The target is a bacterial two-component system response regulator, a type of protein that relays signals from a sensor kinase. The sequence used here may cover just one of its domains.

Target sequence: MNPKIMIVDDDQKLCDLYRAVFTAQGYKVCVAQNGEEALTKVTEEKPDLVLLDIMMPNIHGLHILDIMKATPEVSNTKIIMLTALSDEQTKEKAMAYGATDFIVKSETTMGEVLERVQKALTRG

The site spans helices and neighboring loops. It includes the nonpolar Leu39, Ile59 and Ile67, along with the acidic Glu36, Glu44, Asp66 and Glu73. The binder is an arginine-rich, 68-residue miniprotein that meets this surface with two helices.

Starting binder: SRRRRRLRRMIRIFRRQQKALIRRYDRVQRRYDRTGSEEDRRLLRRVRDPIRIIAKIIARYKRKLRRA

A model of the two together, with the target as the first chain:
Amino acid sequence: MNPKIMIVDDDQKLCDLYRAVFTAQGYKVCVAQNGEEALTKVTEEKPDLVLLDIMMPNIHGLHILDIMKATPEVSNTKIIMLTALSDEQTKEKAMAYGATDFIVKSETTMGEVLERVQKALTRG
Amino acid sequence: SRRRRRLRRMIRIFRRQQKALIRRYDRVQRRYDRTGSEEDRRLLRRVRDPIRIIAKIIARYKRKLRRA
Repeated sequence: MNPKIMIVDDDQKLCDLYRAVFTAQGYKVCVAQNGEEALTKVTEEKPDLVLLDIMMPNIHGLHILDIMKATPEVSNTKIIMLTALSDEQTKEKAMAYGATDFIVKSETTMGEVLERVQKALTRG
Repeated sequence: SRRRRRLRRMIRIFRRQQKALIRRYDRVQRRYDRTGSEEDRRLLRRVRDPIRIIAKIIARYKRKLRRA
């Protein structure tokens, strides 16, 4: 059974890149390009893990994290923040809100992202 | 129509999420009523934001449904 990854980011080119990379690694992939889509797709697709950007136009990713963690059907879904934001306060909030990990895009290679996703999925 | 059915489904999902957030708010409110703690007061303010955001999303999608 192949794990399903949901990618939440408003940058279409980045989503296309992550889709190609994760699909090549054998993952099932779904994409949401905004918060409203993410909130509906997480309950419909029931992904094993969500890669969630914080800086999106209408709904801040920390609010998406809050809503998902409060929603019983998906409160146990693993959520990794994958974002350009690097400040420690934002990282602390994300982890306190229940994120599994916090990845800064500019500081992390694609191989490292893959490794952190695999680690999150195997820790149960 | 297919579009109307999709919009109704999305609104149902948003309403469930809103109810879950309101239940969380109510639990924290009851704890705050007992403790008076500043931590619980901050948490009440924090949880209120996503409740308001979901309410706006529901209103927007209801308007889309009426136009469909």

Every structure and binding change here is a computer model's prediction, not an experimental observation. Each design is made from, and compared with, the best design so far.

What happens when the binder's arginine 52 is changed to glutamate? Predicted affinity stays about the same. Neither side chain makes steady contact with the target from this spot on the second helix, which probably explains why reversing the charge matters so little. The starting design stays.

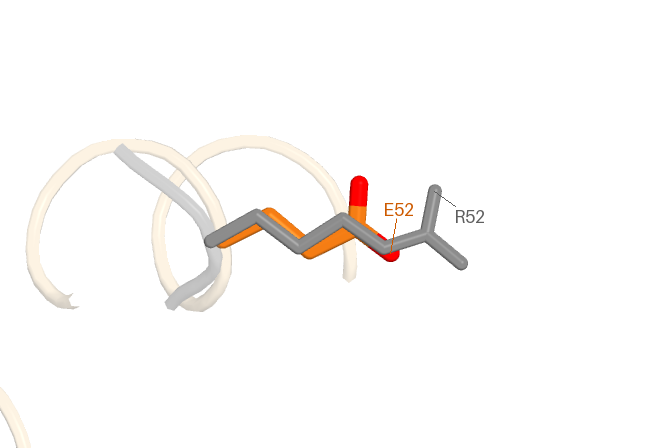
Arginine 52 to glutamate, with the old side chain gray and the new one orange; target residues, blue in these close-ups, are too distant to appear here. Each close-up shows one of several predicted models, with close polar atoms joined by dashes; the description keeps to bonds found in a majority of the models.

How about arginine 6 to glycine, in the first helix? The modelled interaction gets weaker. Arg6 forms a salt bridge with the target's Glu44, and with glycine the model cannot place the binder reliably. Glycine removes the charge and tends to loosen helices, so either effect could be responsible.

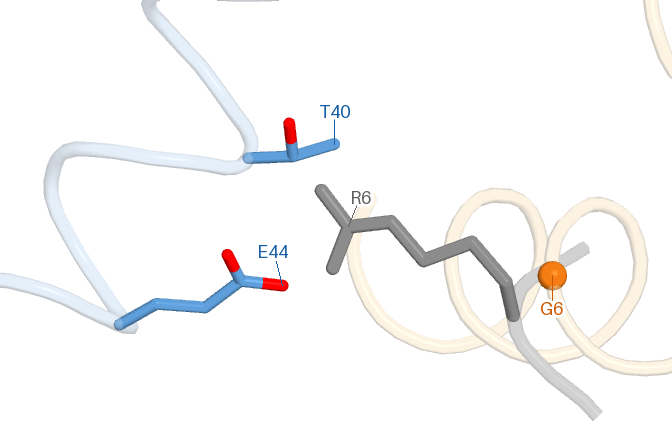
Arginine 6 to glycine, beside the target's Thr40 and Glu44.

One turn along, what does arginine 9 to histidine do? Predicted affinity increases sharply. Arg9 only grazes the target's Glu44, whereas His9 forms a hydrogen bond with it. The shorter side chain seems better matched to the gap, and this becomes the best design so far.

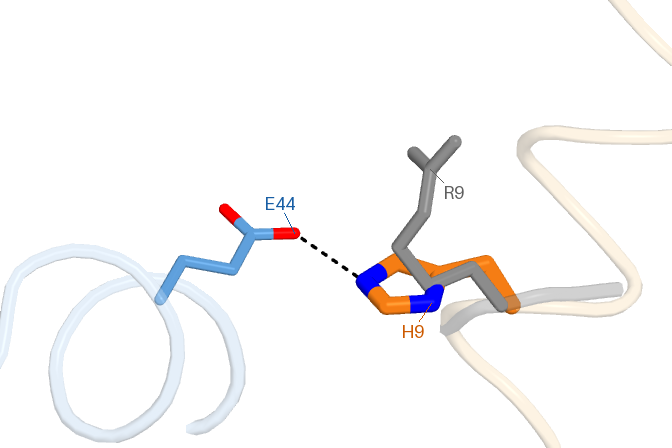
Arginine 9 to histidine, beside the target's Glu44.

What if proline 50 becomes tyrosine and isoleucine 54 becomes methionine? The design scores far below the best so far. Pro50 rests on the target's Ile67; tyrosine adds His63 and a hydrogen bond to Asp66, while Met54 presses more closely on the target's Leu39. But the binder's Gln17 loses Ile67 and Thr71, and its Leu21 loses Ala70. Gains on the second helix may come at the expense of the first.

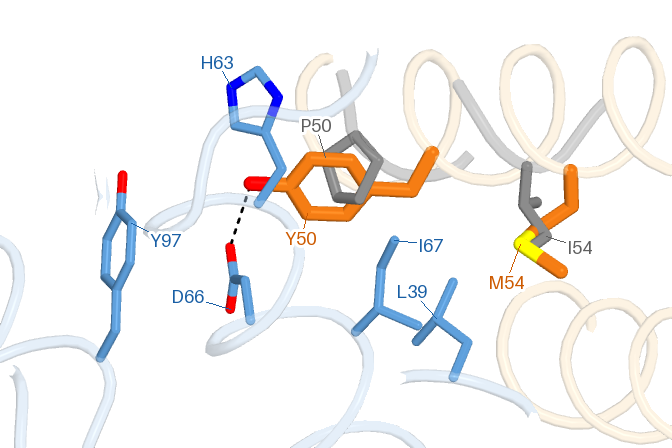
Proline 50 to tyrosine and isoleucine 54 to methionine, with the target's Leu39, His63, Asp66, Ile67 and Tyr97.

How does arginine 24 to valine fare? It is predicted to be harmful. Arg24 pairs with the target's Asp66 and lies against Ala70, while valine touches Pro72 instead. The binder shifts, gaining hydrogen bonds elsewhere but pulling its Gln17 and Leu21 away from the target's Ile67. The salt bridge may help hold the first helix in position.

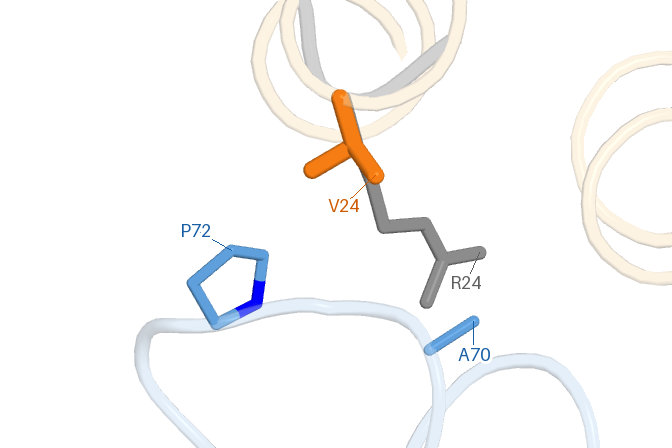
Arginine 24 to valine near the target's Ala70 and Pro72, with the old binder overlaid on the new pose.

And aspartate 49 to serine, with proline 50 to glutamate? By the model, this design is much less likely to bind, and its placement is uncertain. Asp49 only skims the target's His63, but Pro50 sits against Ile67. A negative charge beside that greasy residue and the target's Asp66 is a plausible culprit, though the mutations are not tested separately.

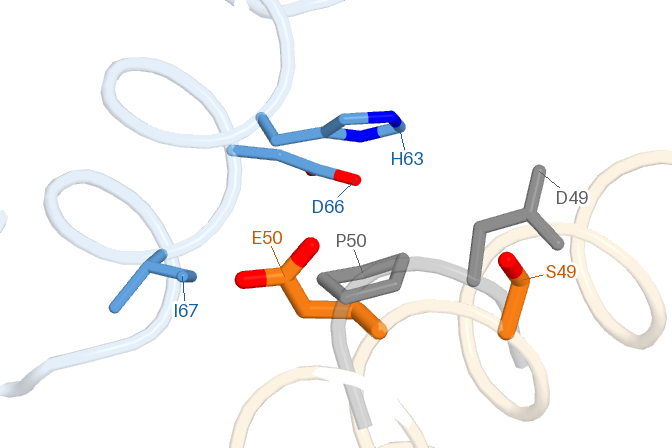
Aspartate 49 to serine and proline 50 to glutamate, overlaid on the earlier pose with the target's His63, Asp66 and Ile67.

What comes of phenylalanine 14 to serine, alongside alanine 20 to isoleucine? The modelled interaction gets much weaker, and no dependable pose emerges. The Phe14 ring covers the target's Glu36, Leu39 and Thr40, a surface too broad for serine. Ala20 lies just within reach of the target's Ala70, Thr71 and Pro72, which isoleucine might crowd. Either mutation could explain the drop.

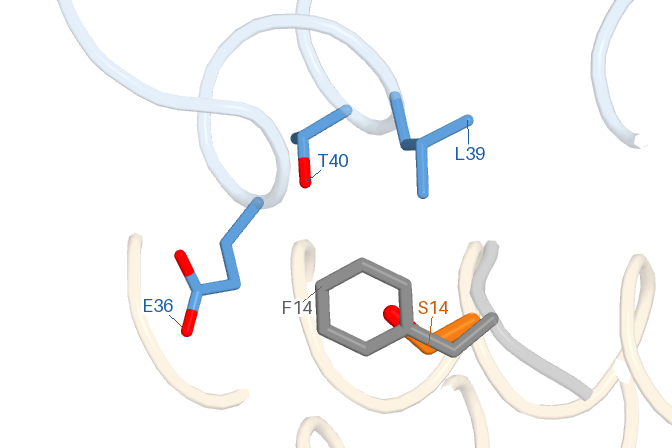
Phenylalanine 14 to serine, with the target's Glu36, Leu39 and Thr40.

What is the effect of isoleucine 57 to methionine? Predicted affinity decreases. Methionine keeps isoleucine's contacts with the target's Glu36 and Ile59 and also reaches Leu39, so the contacts do not explain the loss. A more flexible side chain may cost more to hold still.

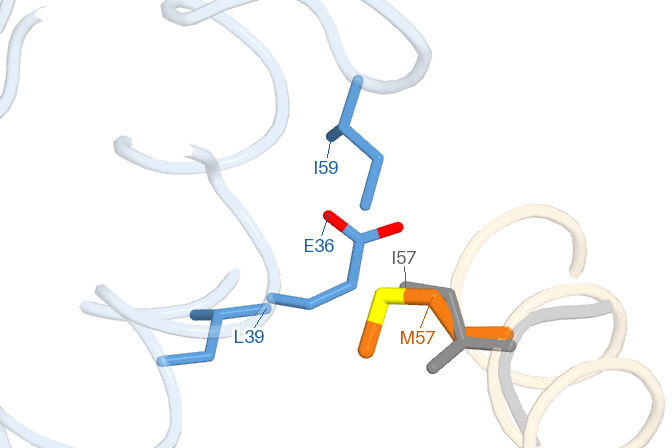
Isoleucine 57 to methionine, with the target's Glu36, Leu39 and Ile59.

What about arginine 60 to lysine, plus tyrosine 61 to glutamine? The pair is predicted to be harmless, but no improvement, and is not kept. Lysine preserves the salt bridge to the target's Glu36. Glutamine only brushes that residue where tyrosine leaned against it, suggesting the ring contributes little.

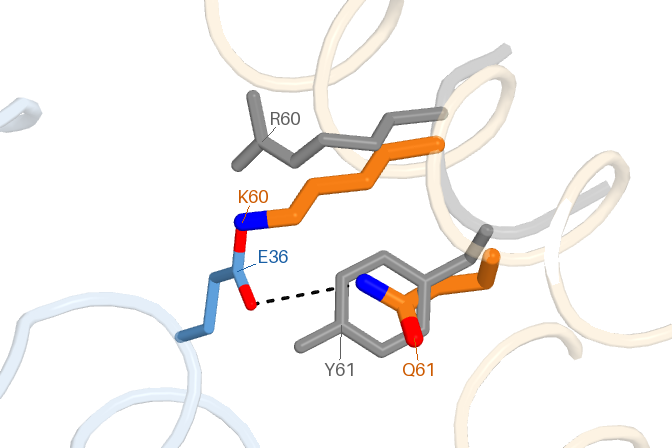
Arginine 60 to lysine and tyrosine 61 to glutamine, beside the target's Glu36.

How does the model treat arginine 6 to glutamate with isoleucine 53 to lysine? The design scores far below the best so far, without a trustworthy pose. Glutamate puts a like charge where Arg6 paired with the target's Glu44. Lysine brings a charge to the spot where nonpolar Ile53 meets the target's His63. Both look unfavorable, and their effects cannot be separated.

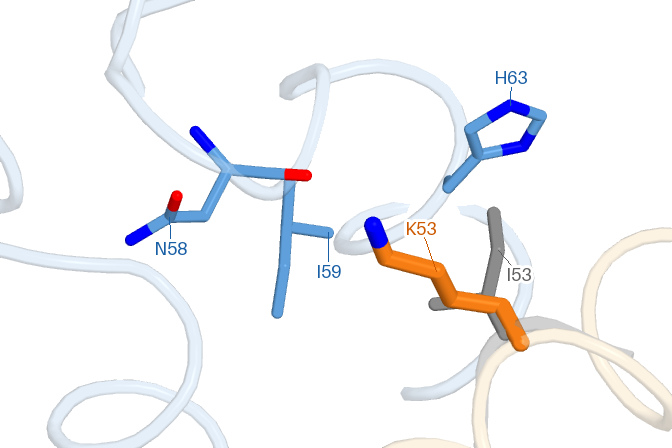
Isoleucine 53 to lysine, overlaid on the earlier pose with the target's Asn58, Ile59 and His63.

What follows from proline 50 to valine and isoleucine 54 to glutamine? The modelled interaction gets weaker. Val50 extends proline's contact with the target's Ile67 to His63 and Asp66. Polar Gln54 hovers at the edge of the target's Leu39 and Ile67, probably a poor chemical match, and the binder's Gln17 loses touch with Thr71.

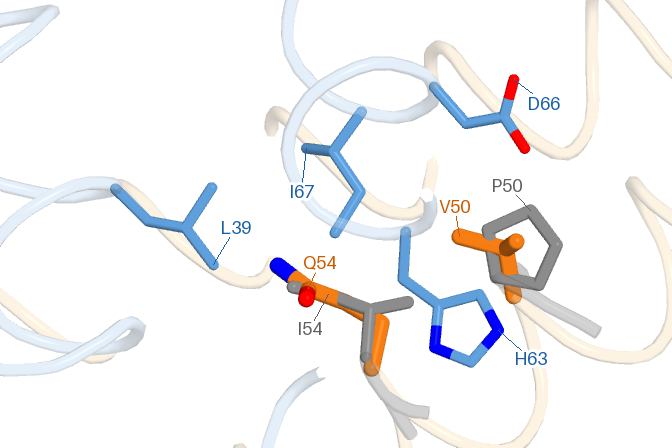
Proline 50 to valine and isoleucine 54 to glutamine, with the target's Leu39, His63, Asp66 and Ile67.

Where do leucine 21 to isoleucine and arginine 46 to tyrosine lead? Predicted affinity decreases. Leu21 lies against the target's Ile67 and Ala70, but isoleucine meets Asp66 instead. Tyr46 keeps arginine's contact with the target's Tyr97 but cannot replace its salt bridge to Asp66. Both lost packing and lost charge pairing may contribute.

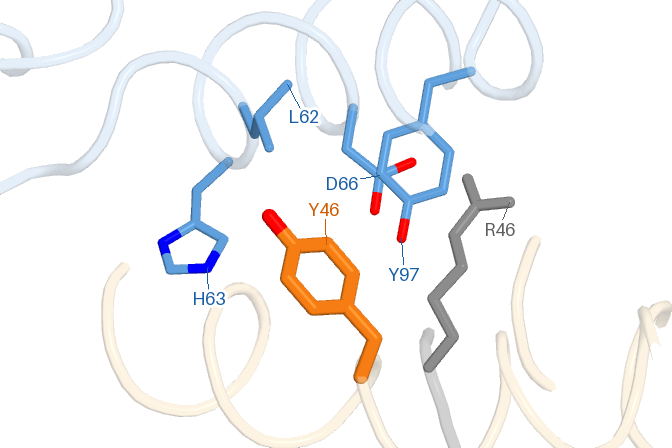
Arginine 46 to tyrosine, with the target's Leu62, His63, Asp66 and Tyr97.

What happens with glutamine 17 to phenylalanine and tyrosine 61 to histidine? The pair is predicted to be helpful, and both mutations carry forward. Phe17 gives up glutamine's hydrogen bond to the backbone of the target's Leu39, but sets a nonpolar ring against Leu39, Ile67 and Thr71. His61 hydrogen-bonds to the target's Glu36, which tyrosine simply leaned on.

The binder's Ala20 and Ile54 also settle against the target's Thr71 and Ile67, respectively, while its Phe14, Leu21 and Ile57 each shed some contact. Both new side chains seem suited to their neighbors, so neither can take sole credit.

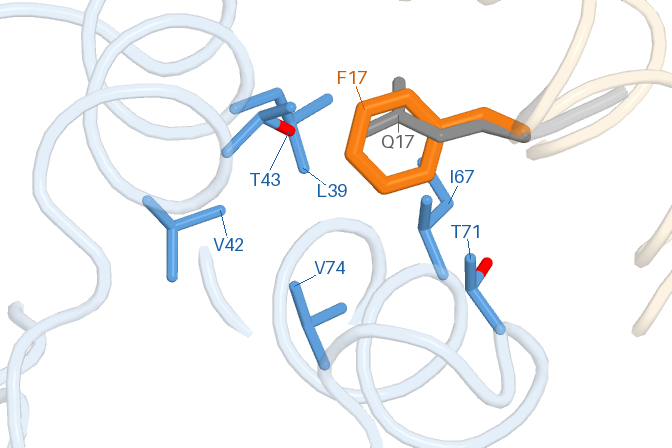
Glutamine 17 to phenylalanine, among the target's Leu39, Val42, Thr43, Ile67, Thr71 and Val74.

How does arginine 6 to glutamate do when paired with isoleucine 54 to phenylalanine? Predicted affinity falls steeply, and the model cannot settle on a pose. The salt bridge to the target's Glu44 again gives way to likely repulsion. Ile54 now rests on the target's Ile67, where a bulky ring may not fit, so the blame could be shared.

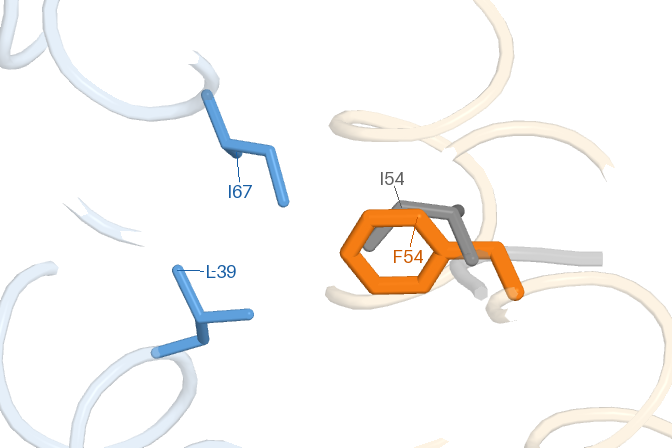
Isoleucine 54 to phenylalanine, with the target's Leu39 and Ile67.

And aspartate 49 to glycine on its own? The modelled interaction hardly changes, and the best design so far stands. Asp49 touches the target's His63, while glycine makes no lasting contact. That contact appears dispensable, which points toward glutamate 50 as the trouble in the earlier pairing with serine 49.

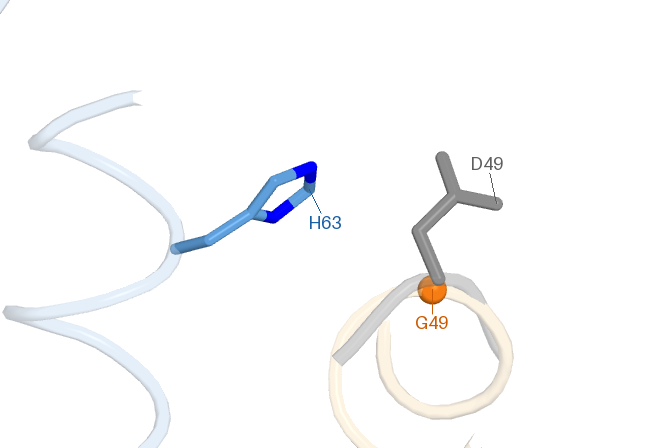
Aspartate 49 to glycine, beside the target's His63.

What do arginine 16 to methionine and arginine 60 to lysine do together? The design scores above the best so far and replaces it. Met16 trades a salt bridge with the target's Glu73 for close packing against Thr71 and Glu73. Lys60 maintains the bridge to the target's Glu36, and the binder's Asp49 drifts from His63. Lys60 appeared earlier in a neutral pair, so methionine is the likelier contributor, perhaps because an exposed salt bridge is worth less than covering this loop.

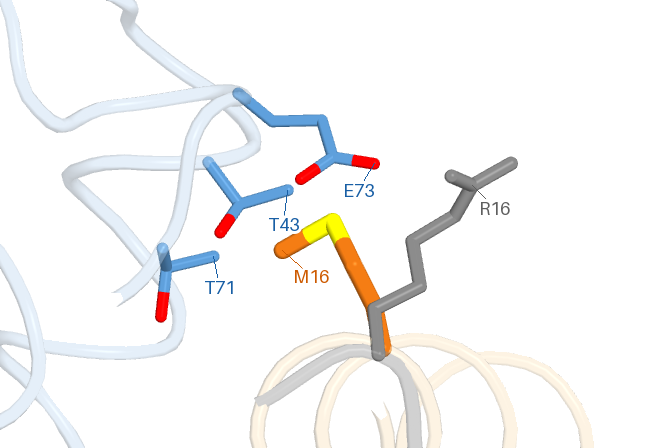
Arginine 16 to methionine, with the target's Thr43, Thr71 and Glu73.

What about arginine 48 to lysine, with proline 50 to tyrosine? Predicted affinity is about level, and the pair is not kept. Neither residue at 48 engages the target steadily. Tyr50 again adds the target's His63 and a hydrogen bond to Asp66 to proline's Ile67 contact, and the binder's Arg46 gains a hydrogen bond to Tyr97. Its Ile53 and Ile54, however, lose His63 and Ile67, perhaps cancelling the gains. Tyrosine is tolerated here, so its earlier poor showing may reflect Met54 or the different surrounding sequence.

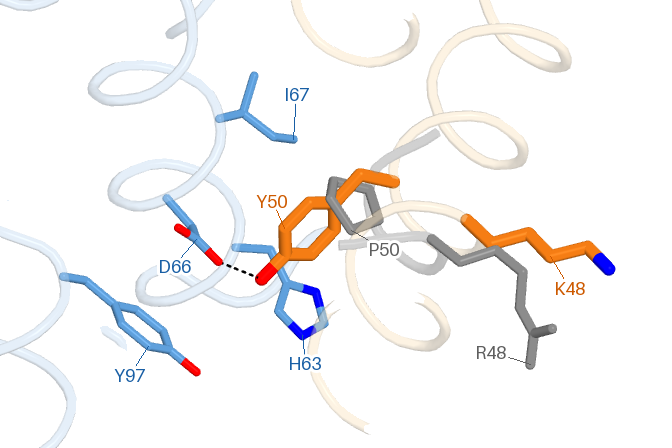
Arginine 48 to lysine and proline 50 to tyrosine, with the target's His63, Asp66, Ile67 and Tyr97.

The best design overall carries arginine 9 to histidine, arginine 16 to methionine, glutamine 17 to phenylalanine, arginine 60 to lysine and tyrosine 61 to histidine. Its predicted affinity is far above the starting design's, and the model is confident about its interface.

Final binder: SRRRRRLRHMIRIFRMFQKALIRRYDRVQRRYDRTGSEEDRRLLRRVRDPIRIIAKIIAKHKRKLRRA

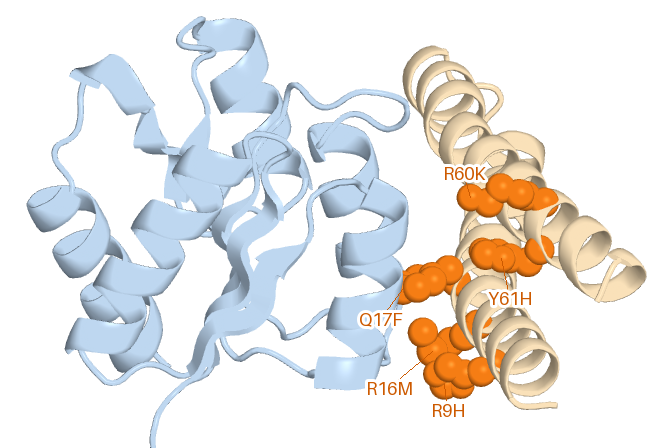
The final complex, with the target pale blue, the binder pale orange and side chains that differ from the start as orange spheres.

For this target, the predictions favor a nonpolar center bordered by partners for its acidic residues. The binder's Phe14, Phe17, Leu21, Pro50 and Ile54 cover the target's Leu39 and Ile67. Its Met10 and Ile13 meet Thr40, Met16 and Ala20 meet Thr71, and Ile53 meets Ile59 and His63. At binder position 57, isoleucine is preferred to methionine.

Around the edge, the model favors positive charges and hydrogen-bond donors: the binder's Arg6 and His9 for the target's Glu44, Arg24 and Arg46 for Asp66, and Lys60 and His61 for Glu36. The target's Glu73 appears not to need a charged partner, and binder positions 49 and 52 tolerate change.

The predictions argue against removing the charge at binder position 6 or 24. With less certainty, since those mutations come in pairs, they also discourage acids at 6 or 50, a small polar residue at 14, a charge at 53 and replacing Ile54. Extra contact alone is a poor guide, especially when it pulls neighboring binder residues off the target's Ile67.